User: The target is a DUF11 domain-containing protein from Actinomycetes: MRWMRGLAVWAAVLAAGAAAAPARAAGTAGEATEADLSYHGSAVMRGGRVDIGLTPSNHGPADVSDSTVRLRWSVPLAAGAQRLPAGCARTGRQEVVCRTGALAADGPGERIALRVWLRGRPTEVTMAVDTLWGGGAVDRNRSNDRQQVLVLDTGDAYFF

The starting nanobody, numbered sequentially along its chain, is: EVQLVESGGGLVQPGGSLRLSCAASGFTFSSAIMSWVRQAPGKGLEWVATIKQDGSDKDYVDSVKGRFTISRDNAKKSLYLQMNSLRAEDTAVYYCAKIDIGRGITISRGQGTLVTVSS

Computed backbone of the complex, before any changes:
């Protein structure tokens, strides 16, 4: 009753429902198909073994429920079995892919840690990291989602 | 439910050929990266070949390059491995493996098919 007159009282329903929701929905919804992914971390090599830790990030505006990052090396992986974590799989001579899990807008994702063995005992290797699949979102700023790092056989960390 | 059924294994002389097939069901085949892996007696799983979703991007372990050809038919939901110039060291159980990138990585494989290369 007063409701109708207080619209007011409303104000209660009206204000609550309309204004706030539209602004958020409009902004987020309009860019739901776009994301800006990046990858940072480090790699350590000793005796043909490379230990990698990387953190994917999403600069938004859309959330990504899952995506796939690709790692490639300038030297082939060893032919035998690799012991990759559950979210990673070998997809080529020099290639591993890993799932990132959810990447909320403007936030980092879960760190991915993996170990690979390279063929031989190279003194150096270049590792490249990029997006294989962006979770269905369009990344129109692809320069952010590519990293390349030279890793020497020193046991020191090399950052990217 | 994801199902992968390998077939085409058997006994073959060195230098001979076999064609392995993998029938797939329970997932969108065309959206998955597919691989062949093998396990020799007493050994771990070894990656053999991978083919990307549209069939145009293929890669092989060095020991089979030039002898093995991976292929897929997305309309038939089938993966193939043509194996030529077979050697004794190719003796293994061969598995077809699904790597589903569309919803994250899910790695599934079938029961395998035995390839024996022996005089």
């Amino acid at each position: 009753m007063r409701w109708m007159r207080g619209l007011a009282v409303w104000a209660a329903v009206l204000a609550a429902g309309a204004a706030a929701a539209p602004a958020r929905a409009a902004g987020t919804a309009g860019e739901a198909t776009e994301a800006d992914l990046s990858y940072h971390g480090s790699a350590v090599m000793r005796g043909g073994r490379v230990d990698i830790g990387l953190t994917p990030s999403n600069h938004g505006p859309a959330d990504v429920s899952d995506s796939t990052v690709r790692l490639r090396w300038s030297v082939p992986l060893a032919a035998g079995a690799q012991r990759l974590p559950a979210g990673c799989a070998r997809t080529g001579r020099q290639e591993v892919v890993c799932r990132t899990g959810a990447l909320a807008a403007d936030g980092p994702g879960e760190r991915i840690a993996l170990r690979v063995w390279l063929r031989g005992r190279p003194t150096e290797v270049t590792m490249a990291v990029d997006t294989l699949w962006g979770g269905g979102a369009v990344d129109r700023n692809r320069s952010n989602d590519r990293q390349q790092v030279l890793v020497l056989d020193t046991g020191d960390a090399y950052f990217f | 439910e994801v199902q992968l059924v390998e077939s085409g294994g058997g006994l073959v002389q060195p230098g001979g050929s076999l064609r392995l097939s993998c029938a797939a069901s329970g997932f969108t085949f065309s959206s998955a990266i597919m691989s062949w892996v093998r396990q020799a007696p007493g050994k771990g799983l070894e990656w053999v070949a991978t083919i990307k979703q549209d069939g145009s991007d293929k890669d092989y372990v060095d020991s089979v390059k030039g002898r093995f050809t991976i292929s897929r038919d997305n309309a038939k939901k089938s993966l193939y491995l043509q194996m030529n110039s077979l050697r004794a060291e190719d003796t293994a159980v061969y598995y077809c493996a699904k790597i589903d990138i569309g919803r994250g990585i899910t790695i599934s494989r079938g029961q395998g098919t035995l390839v024996t290369v022996s005089s």

Reply: All structures and effects here come from computation, not from experiment.

User: The first step mutates binder Lys52 to Arg. What happens?

Reply: Lys52, in CDR2, forms a salt bridge with target Glu95. The mutation is predicted to be neutral, so the starting design remains the incumbent, the best so far. Arginine keeps the bridge, suggesting that either positive side chain serves.

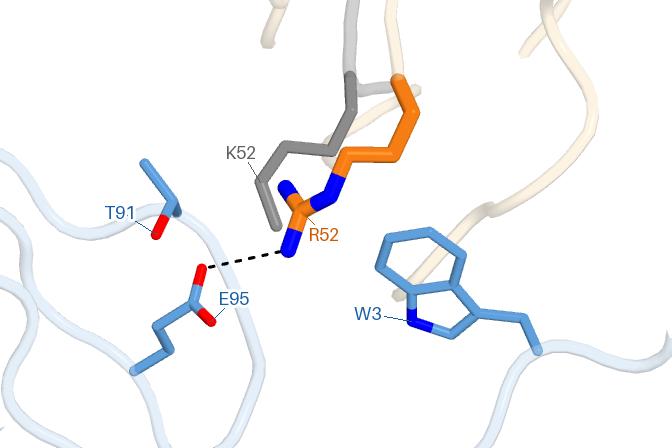
Lys52 to Arg, with the old side chain gray, the new one orange, and target residues including Thr91 and Glu95 blue. Each close-up shows one of several predicted models, with close polar atoms joined by dashes; the description keeps to bonds found in a majority of the models.

User: What about Ile105 to Pro?

Reply: Ile105, in CDR3, rests against target strand residues Val97, Cys98 and Arg99. The variant outperforms in silico and becomes the incumbent. Proline only grazes target Arg99, but binder Gly104 gains a backbone hydrogen bond to that residue, and binder Ile99 reaches target Thr91. The rigid ring may help by reshaping the loop.

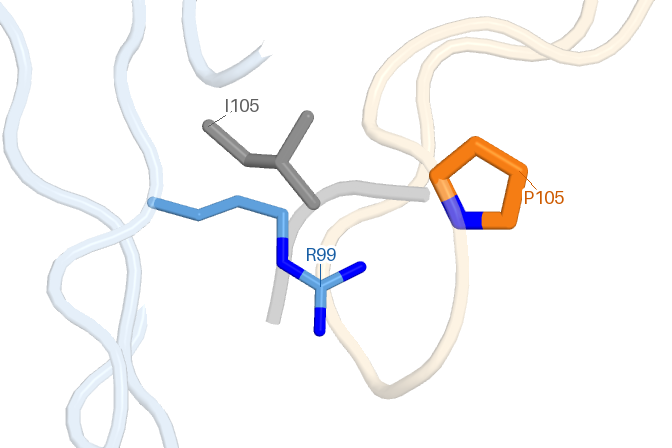
Ile105 to Pro beside target Arg99, with the old binder laid onto the new pose.

User: And Arg103 to Gly?

Reply: Arg103, in CDR3, brushes target Asp66 and Arg99. Replacing it is predicted to be harmful, and the incumbent stays. Glycine keeps only faint contact with Asp66, and the pose shifts. Such marginal contacts do not readily explain the loss.

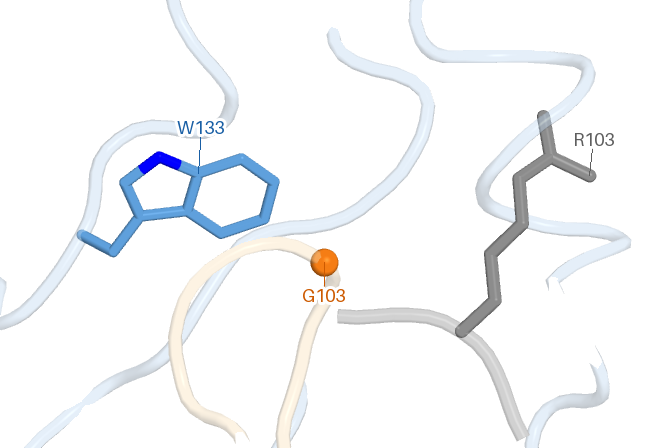
Arg103 to Gly near target Trp133, with the old binder laid onto the new pose.

User: How do Thr50 to Val, Asp59 to Glu and Gly104 to Ala fare together?

Reply: In CDR2, Thr50 lies against target Thr91 and hydrogen-bonds to its backbone. Binder Asp59 contacts target Gly92 and Arg93, bonding to the arginine's backbone and pairing with its charge. Gly104's backbone bonds to target Arg99. The combination is predicted to be strongly deleterious and is dropped. No reliable pose emerges. A lost hydroxyl, a longer acid or a less flexible loop could each be responsible.

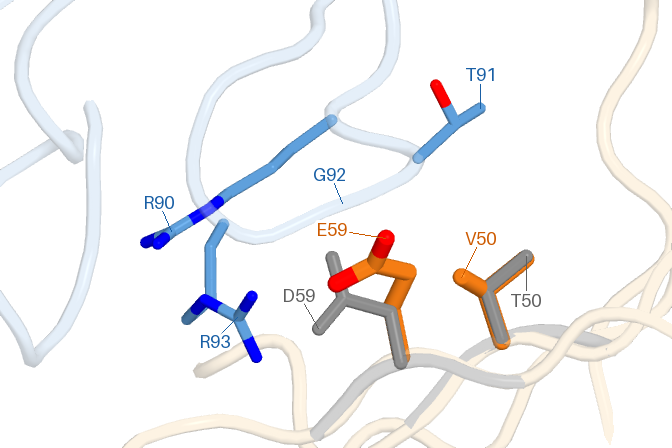
Asp59 to Glu and Thr50 to Val, laid onto the earlier pose beside target Arg90 through Arg93.

User: What of Arg103 to Phe, Pro105 to Glu and Thr106 to Gln?

Reply: Arg103 and Pro105 touch the target lightly, while Thr106 contacts target Gly87, Cys88 and Arg99 and bonds to Gly87's backbone. This variant underperforms badly in silico and is discarded. Its placement is uncertain, and no single mutation can be blamed.

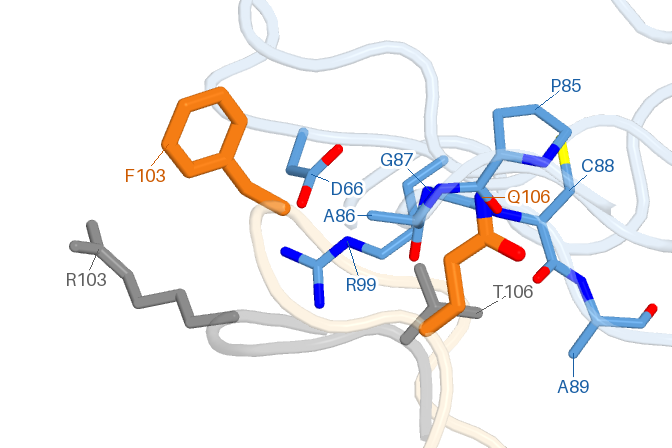
Thr106 to Gln and Arg103 to Phe, laid onto the earlier pose near target Asp66, Gly87 and Arg99.

User: And Thr50 to His alone?

Reply: Thr50 hydrogen-bonds to the backbone of target Thr91. Histidine is predicted to be very harmful, so threonine stays. The complex cannot be modelled confidently, perhaps because a ring is too bulky this close to the target strand.

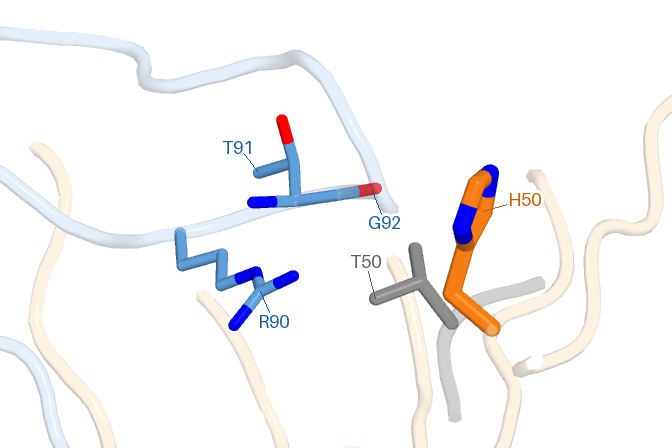
Thr50 to His beside target Arg90, Thr91 and Gly92.

User: What follows from Thr50 to Asn, Asp59 to Leu and Ile99 to Arg?

Reply: Thr50 and Asp59 hold target Thr91 through Arg93, and Ile99, in CDR3, leans on target Ala89 and Thr91. In silico, the trio underperforms by a wide margin and is rejected. There is no dependable pose to inspect, though disrupted hydrogen bonds and a charge at a packing site are plausible causes.

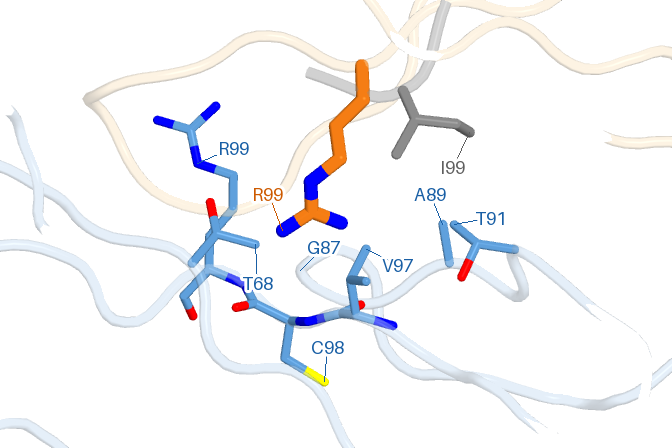
Ile99 to Arg, laid onto the earlier pose near target Ala89, Thr91 and Val97.

User: How about Arg103 to Gly with Thr106 to Asp?

Reply: Arg103 skims target Asp66 and Arg99, and Thr106 engages target Gly87, Cys88 and Arg99. The pair is predicted to be deleterious and is not kept. Gly103 gains a backbone hydrogen bond to target Arg99, but Asp106 makes no lasting contact, a loss that may outweigh the gain.

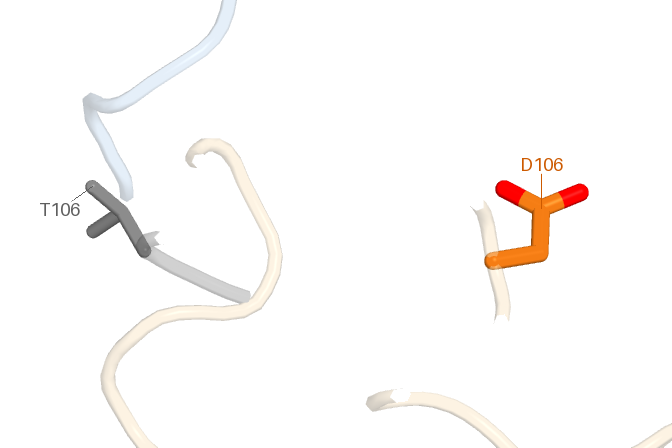
Thr106 to Asp, with the old binder laid onto the new pose.

User: The next step combines Ala32 to Val, Gly102 to Tyr and Ile107 to Val. What results?

Reply: Ala32, in CDR1, has no stable contact. In CDR3, Gly102's backbone bonds to target Arg99, and Ile107 meets target Ala89. The set is predicted to be beneficial and gives a new incumbent. Tyr102 lies against target Trp133, Val107 grazes target Cys88 and Ala89, and Val32 stays unengaged. Binder Ile101 gains a backbone bond to target Thr68, and Pro105 reaches target Thr68 and Val97, although Thr50's hydrogen bond and some framework packing are lost. Aromatic packing may contribute, but no mutation is isolated.

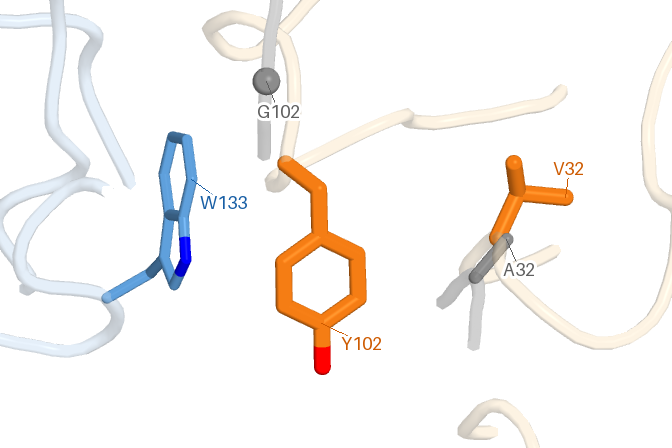
Gly102 to Tyr and Ala32 to Val, with target Trp133.

User: What about Arg103 to Gly with Pro105 to Leu?

Reply: Arg103 now brushes target Asp66 and Trp133, while Pro105 contacts target Thr68 and Val97 through Arg99. This pair outperforms the incumbent in silico and is carried forward. Leu105 covers target Cys88 and Val97 through Arg99, Gly103 skims target Trp133, and Thr50's hydrogen bond returns. Leucine's hydrophobic reach is a plausible reason, since Gly103 alone underperforms in an earlier background, but glycine may act differently in this loop.

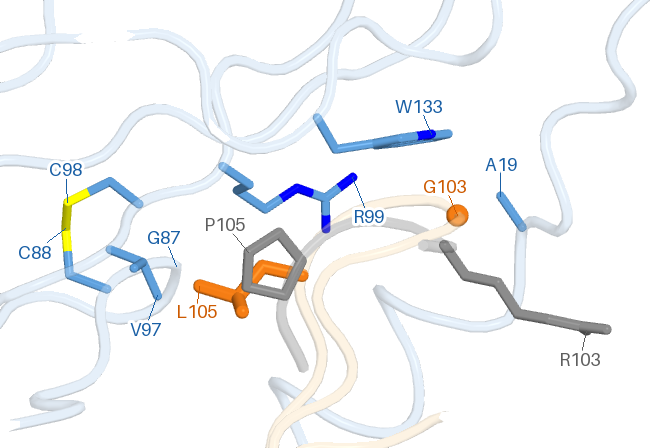
Pro105 to Leu and Arg103 to Gly near target Cys88, Val97 and Trp133, with the old binder laid onto the new pose.

User: And Tyr102 to Gly with Val107 to Ile?

Reply: Tyr102 sits against target Trp133, and Val107 just reaches target Ala89. Reverting both is predicted to be harmful, so the incumbent stands. Ile107 regains packing on Ala89, but Gly102 scarcely meets Trp133, and binder Ile101 loses its bond to target Thr68. This suggests that the pair contributes to the earlier gain, without separating the two positions.

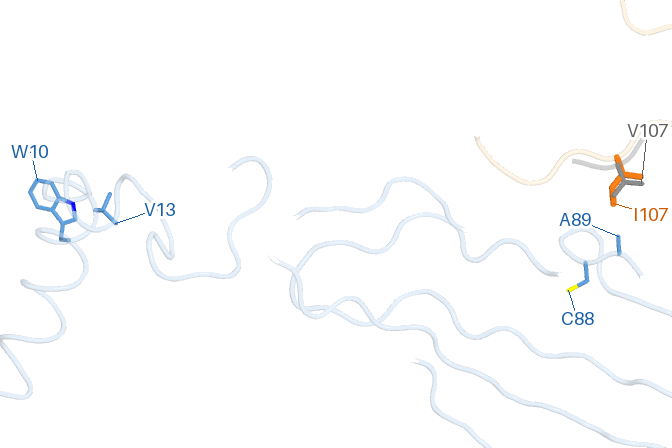
Val107 to Ile near target Cys88 and Ala89.

User: What do Ser31 to Glu, Gly55 to Pro and Ile101 to Val do?

Reply: Ser31 and Gly55 lack persistent contacts, while Ile101 touches target Thr68 and Leu132. The step is predicted to be harmless but is not adopted. Glu31 and Pro55 remain unengaged. Val101 keeps both contacts and the backbone bond, so a smaller branched side chain seems sufficient.

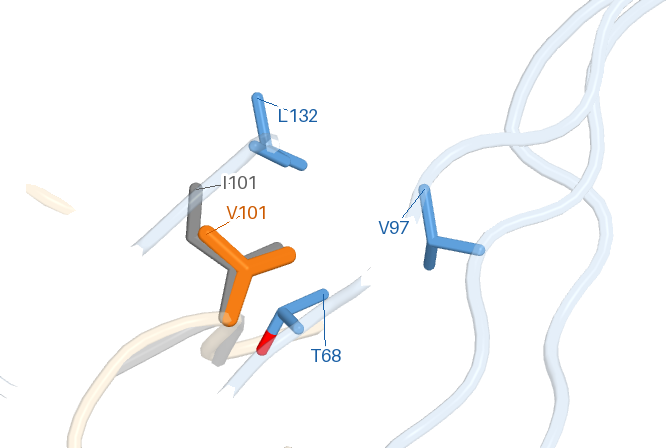
Ile101 to Val beside target Thr68, Val97 and Leu132.

User: And Asp59 to Tyr with Thr106 to Met?

Reply: Asp59 contacts target Gly92 and Arg93, bonding to the latter's backbone, while Thr106 now has no regular partner. The pair is predicted to be highly deleterious and is set aside. No trustworthy pose results. Losing aspartate's bond is the likelier cause, though it is not tested alone.

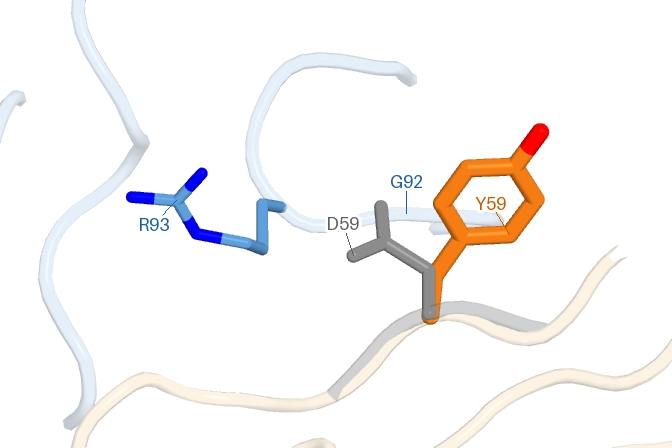
Asp59 to Tyr, laid onto the earlier pose beside target Gly92 and Arg93.

User: How does Thr50 to Leu compare?

Reply: Thr50 both touches and hydrogen-bonds to target Thr91. Leucine underperforms severely in silico and is rejected. It still touches Thr91, but its side chain cannot hydrogen-bond. The pose shifts, and binder Trp47 and Asp59 lose target Gly92. Both small size and the hydroxyl probably matter.

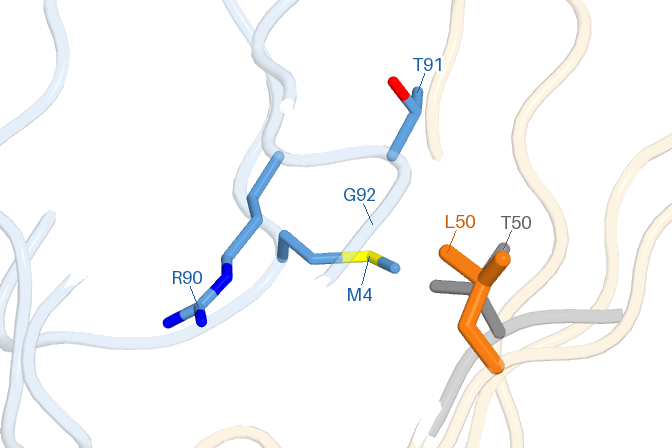
Thr50 to Leu beside target Arg90, Thr91 and Gly92.

User: What about Ile99 to Trp?

Reply: Ile99 rests on target Thr91. The mutation is predicted to be very harmful, and isoleucine stays. The binder has no convincing placement, possibly because the large indole does not fit.

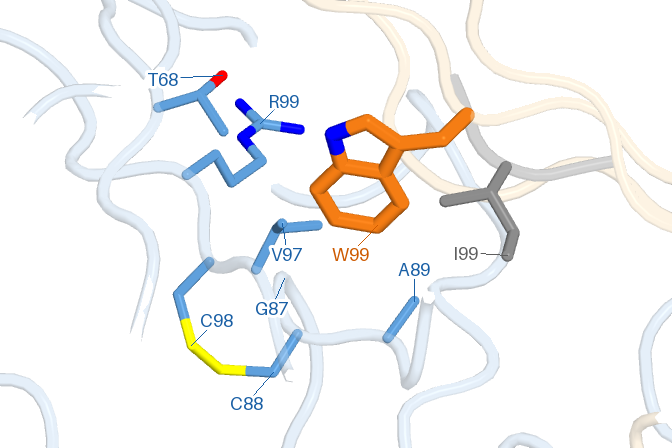
Ile99 to Trp near target Ala89, Val97 and Arg99.

User: And Thr106 to His?

Reply: Thr106 has no consistent contact in the incumbent. Histidine is predicted to be neutral and is not retained. The pose shifts, but His106 also finds no partner, which may explain the tolerance.

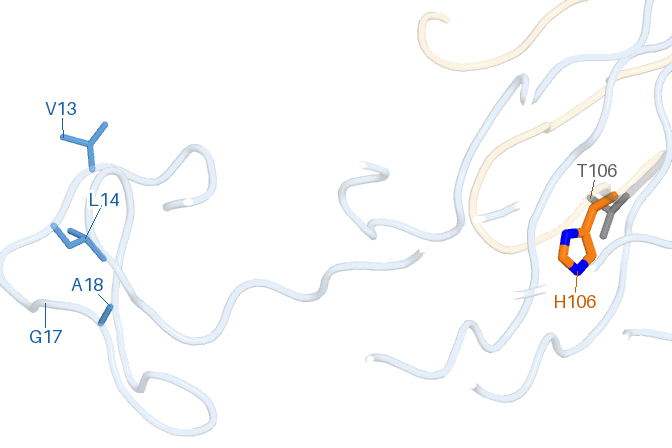
Thr106 to His near target Val13, Leu14, Gly17 and Ala18.

User: What happens with Asp100 to Arg and Ile101 to Val?

Reply: Asp100 makes no lasting contact, and Ile101 meets target Thr68 and Leu132. The variant performs about like the incumbent in silico and does not replace it. Val101 again preserves the contacts, and Arg100 stays unengaged, so the charge reversal appears to matter little.

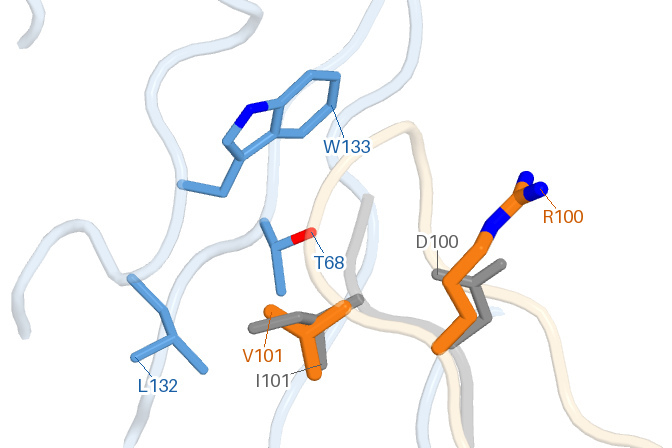
Ile101 to Val and Asp100 to Arg near target Thr68, Leu132 and Trp133.

User: Which design is best overall, and what does this target want?

Reply: The best carries Ala32 to Val, Gly102 to Tyr, Arg103 to Gly, Ile105 to Leu and Ile107 to Val. It far outperforms the start in silico, with a confidently predicted interface: EVQLVESGGGLVQPGGSLRLSCAASGFTFSSVIMSWVRQAPGKGLEWVATIKQDGSDKDYVDSVKGRFTISRDNAKKSLYLQMNSLRAEDTAVYYCAKIDIYGGLTVSRGQGTLVTVSS

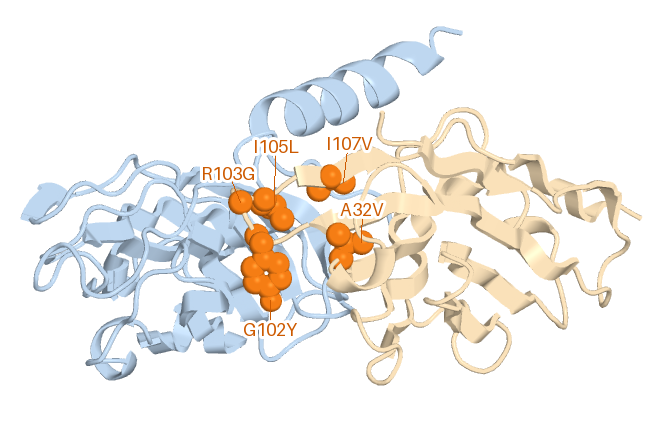
The final complex, with the target pale blue, the binder pale orange and the mutated side chains as orange spheres.

The predictions favor short polar side chains at binder Thr50 and Asp59, which bond to the target backbone at Thr91 and Arg93. Beside them, two unmutated framework residues support the interface: Trp47 covers target Arg90 through Arg93, and Asp62 forms salt bridges with target Arg93 and Arg119.

In CDR3, they favor hydrophobic packing: Ile99 on target Thr91, isoleucine or valine at 101 on target Thr68 and Leu132, Tyr102 on target Trp133, and Leu105 across target Cys88 and Val97 through Arg99. Support for Tyr102 and Leu105 comes only from combined mutations.

They disfavor bulkier residues at binder positions 50 and 99, and every combination that replaces Asp59. The mutations tried at binder positions 31, 52, 55 and 100 appear tolerated but bring no predicted gain.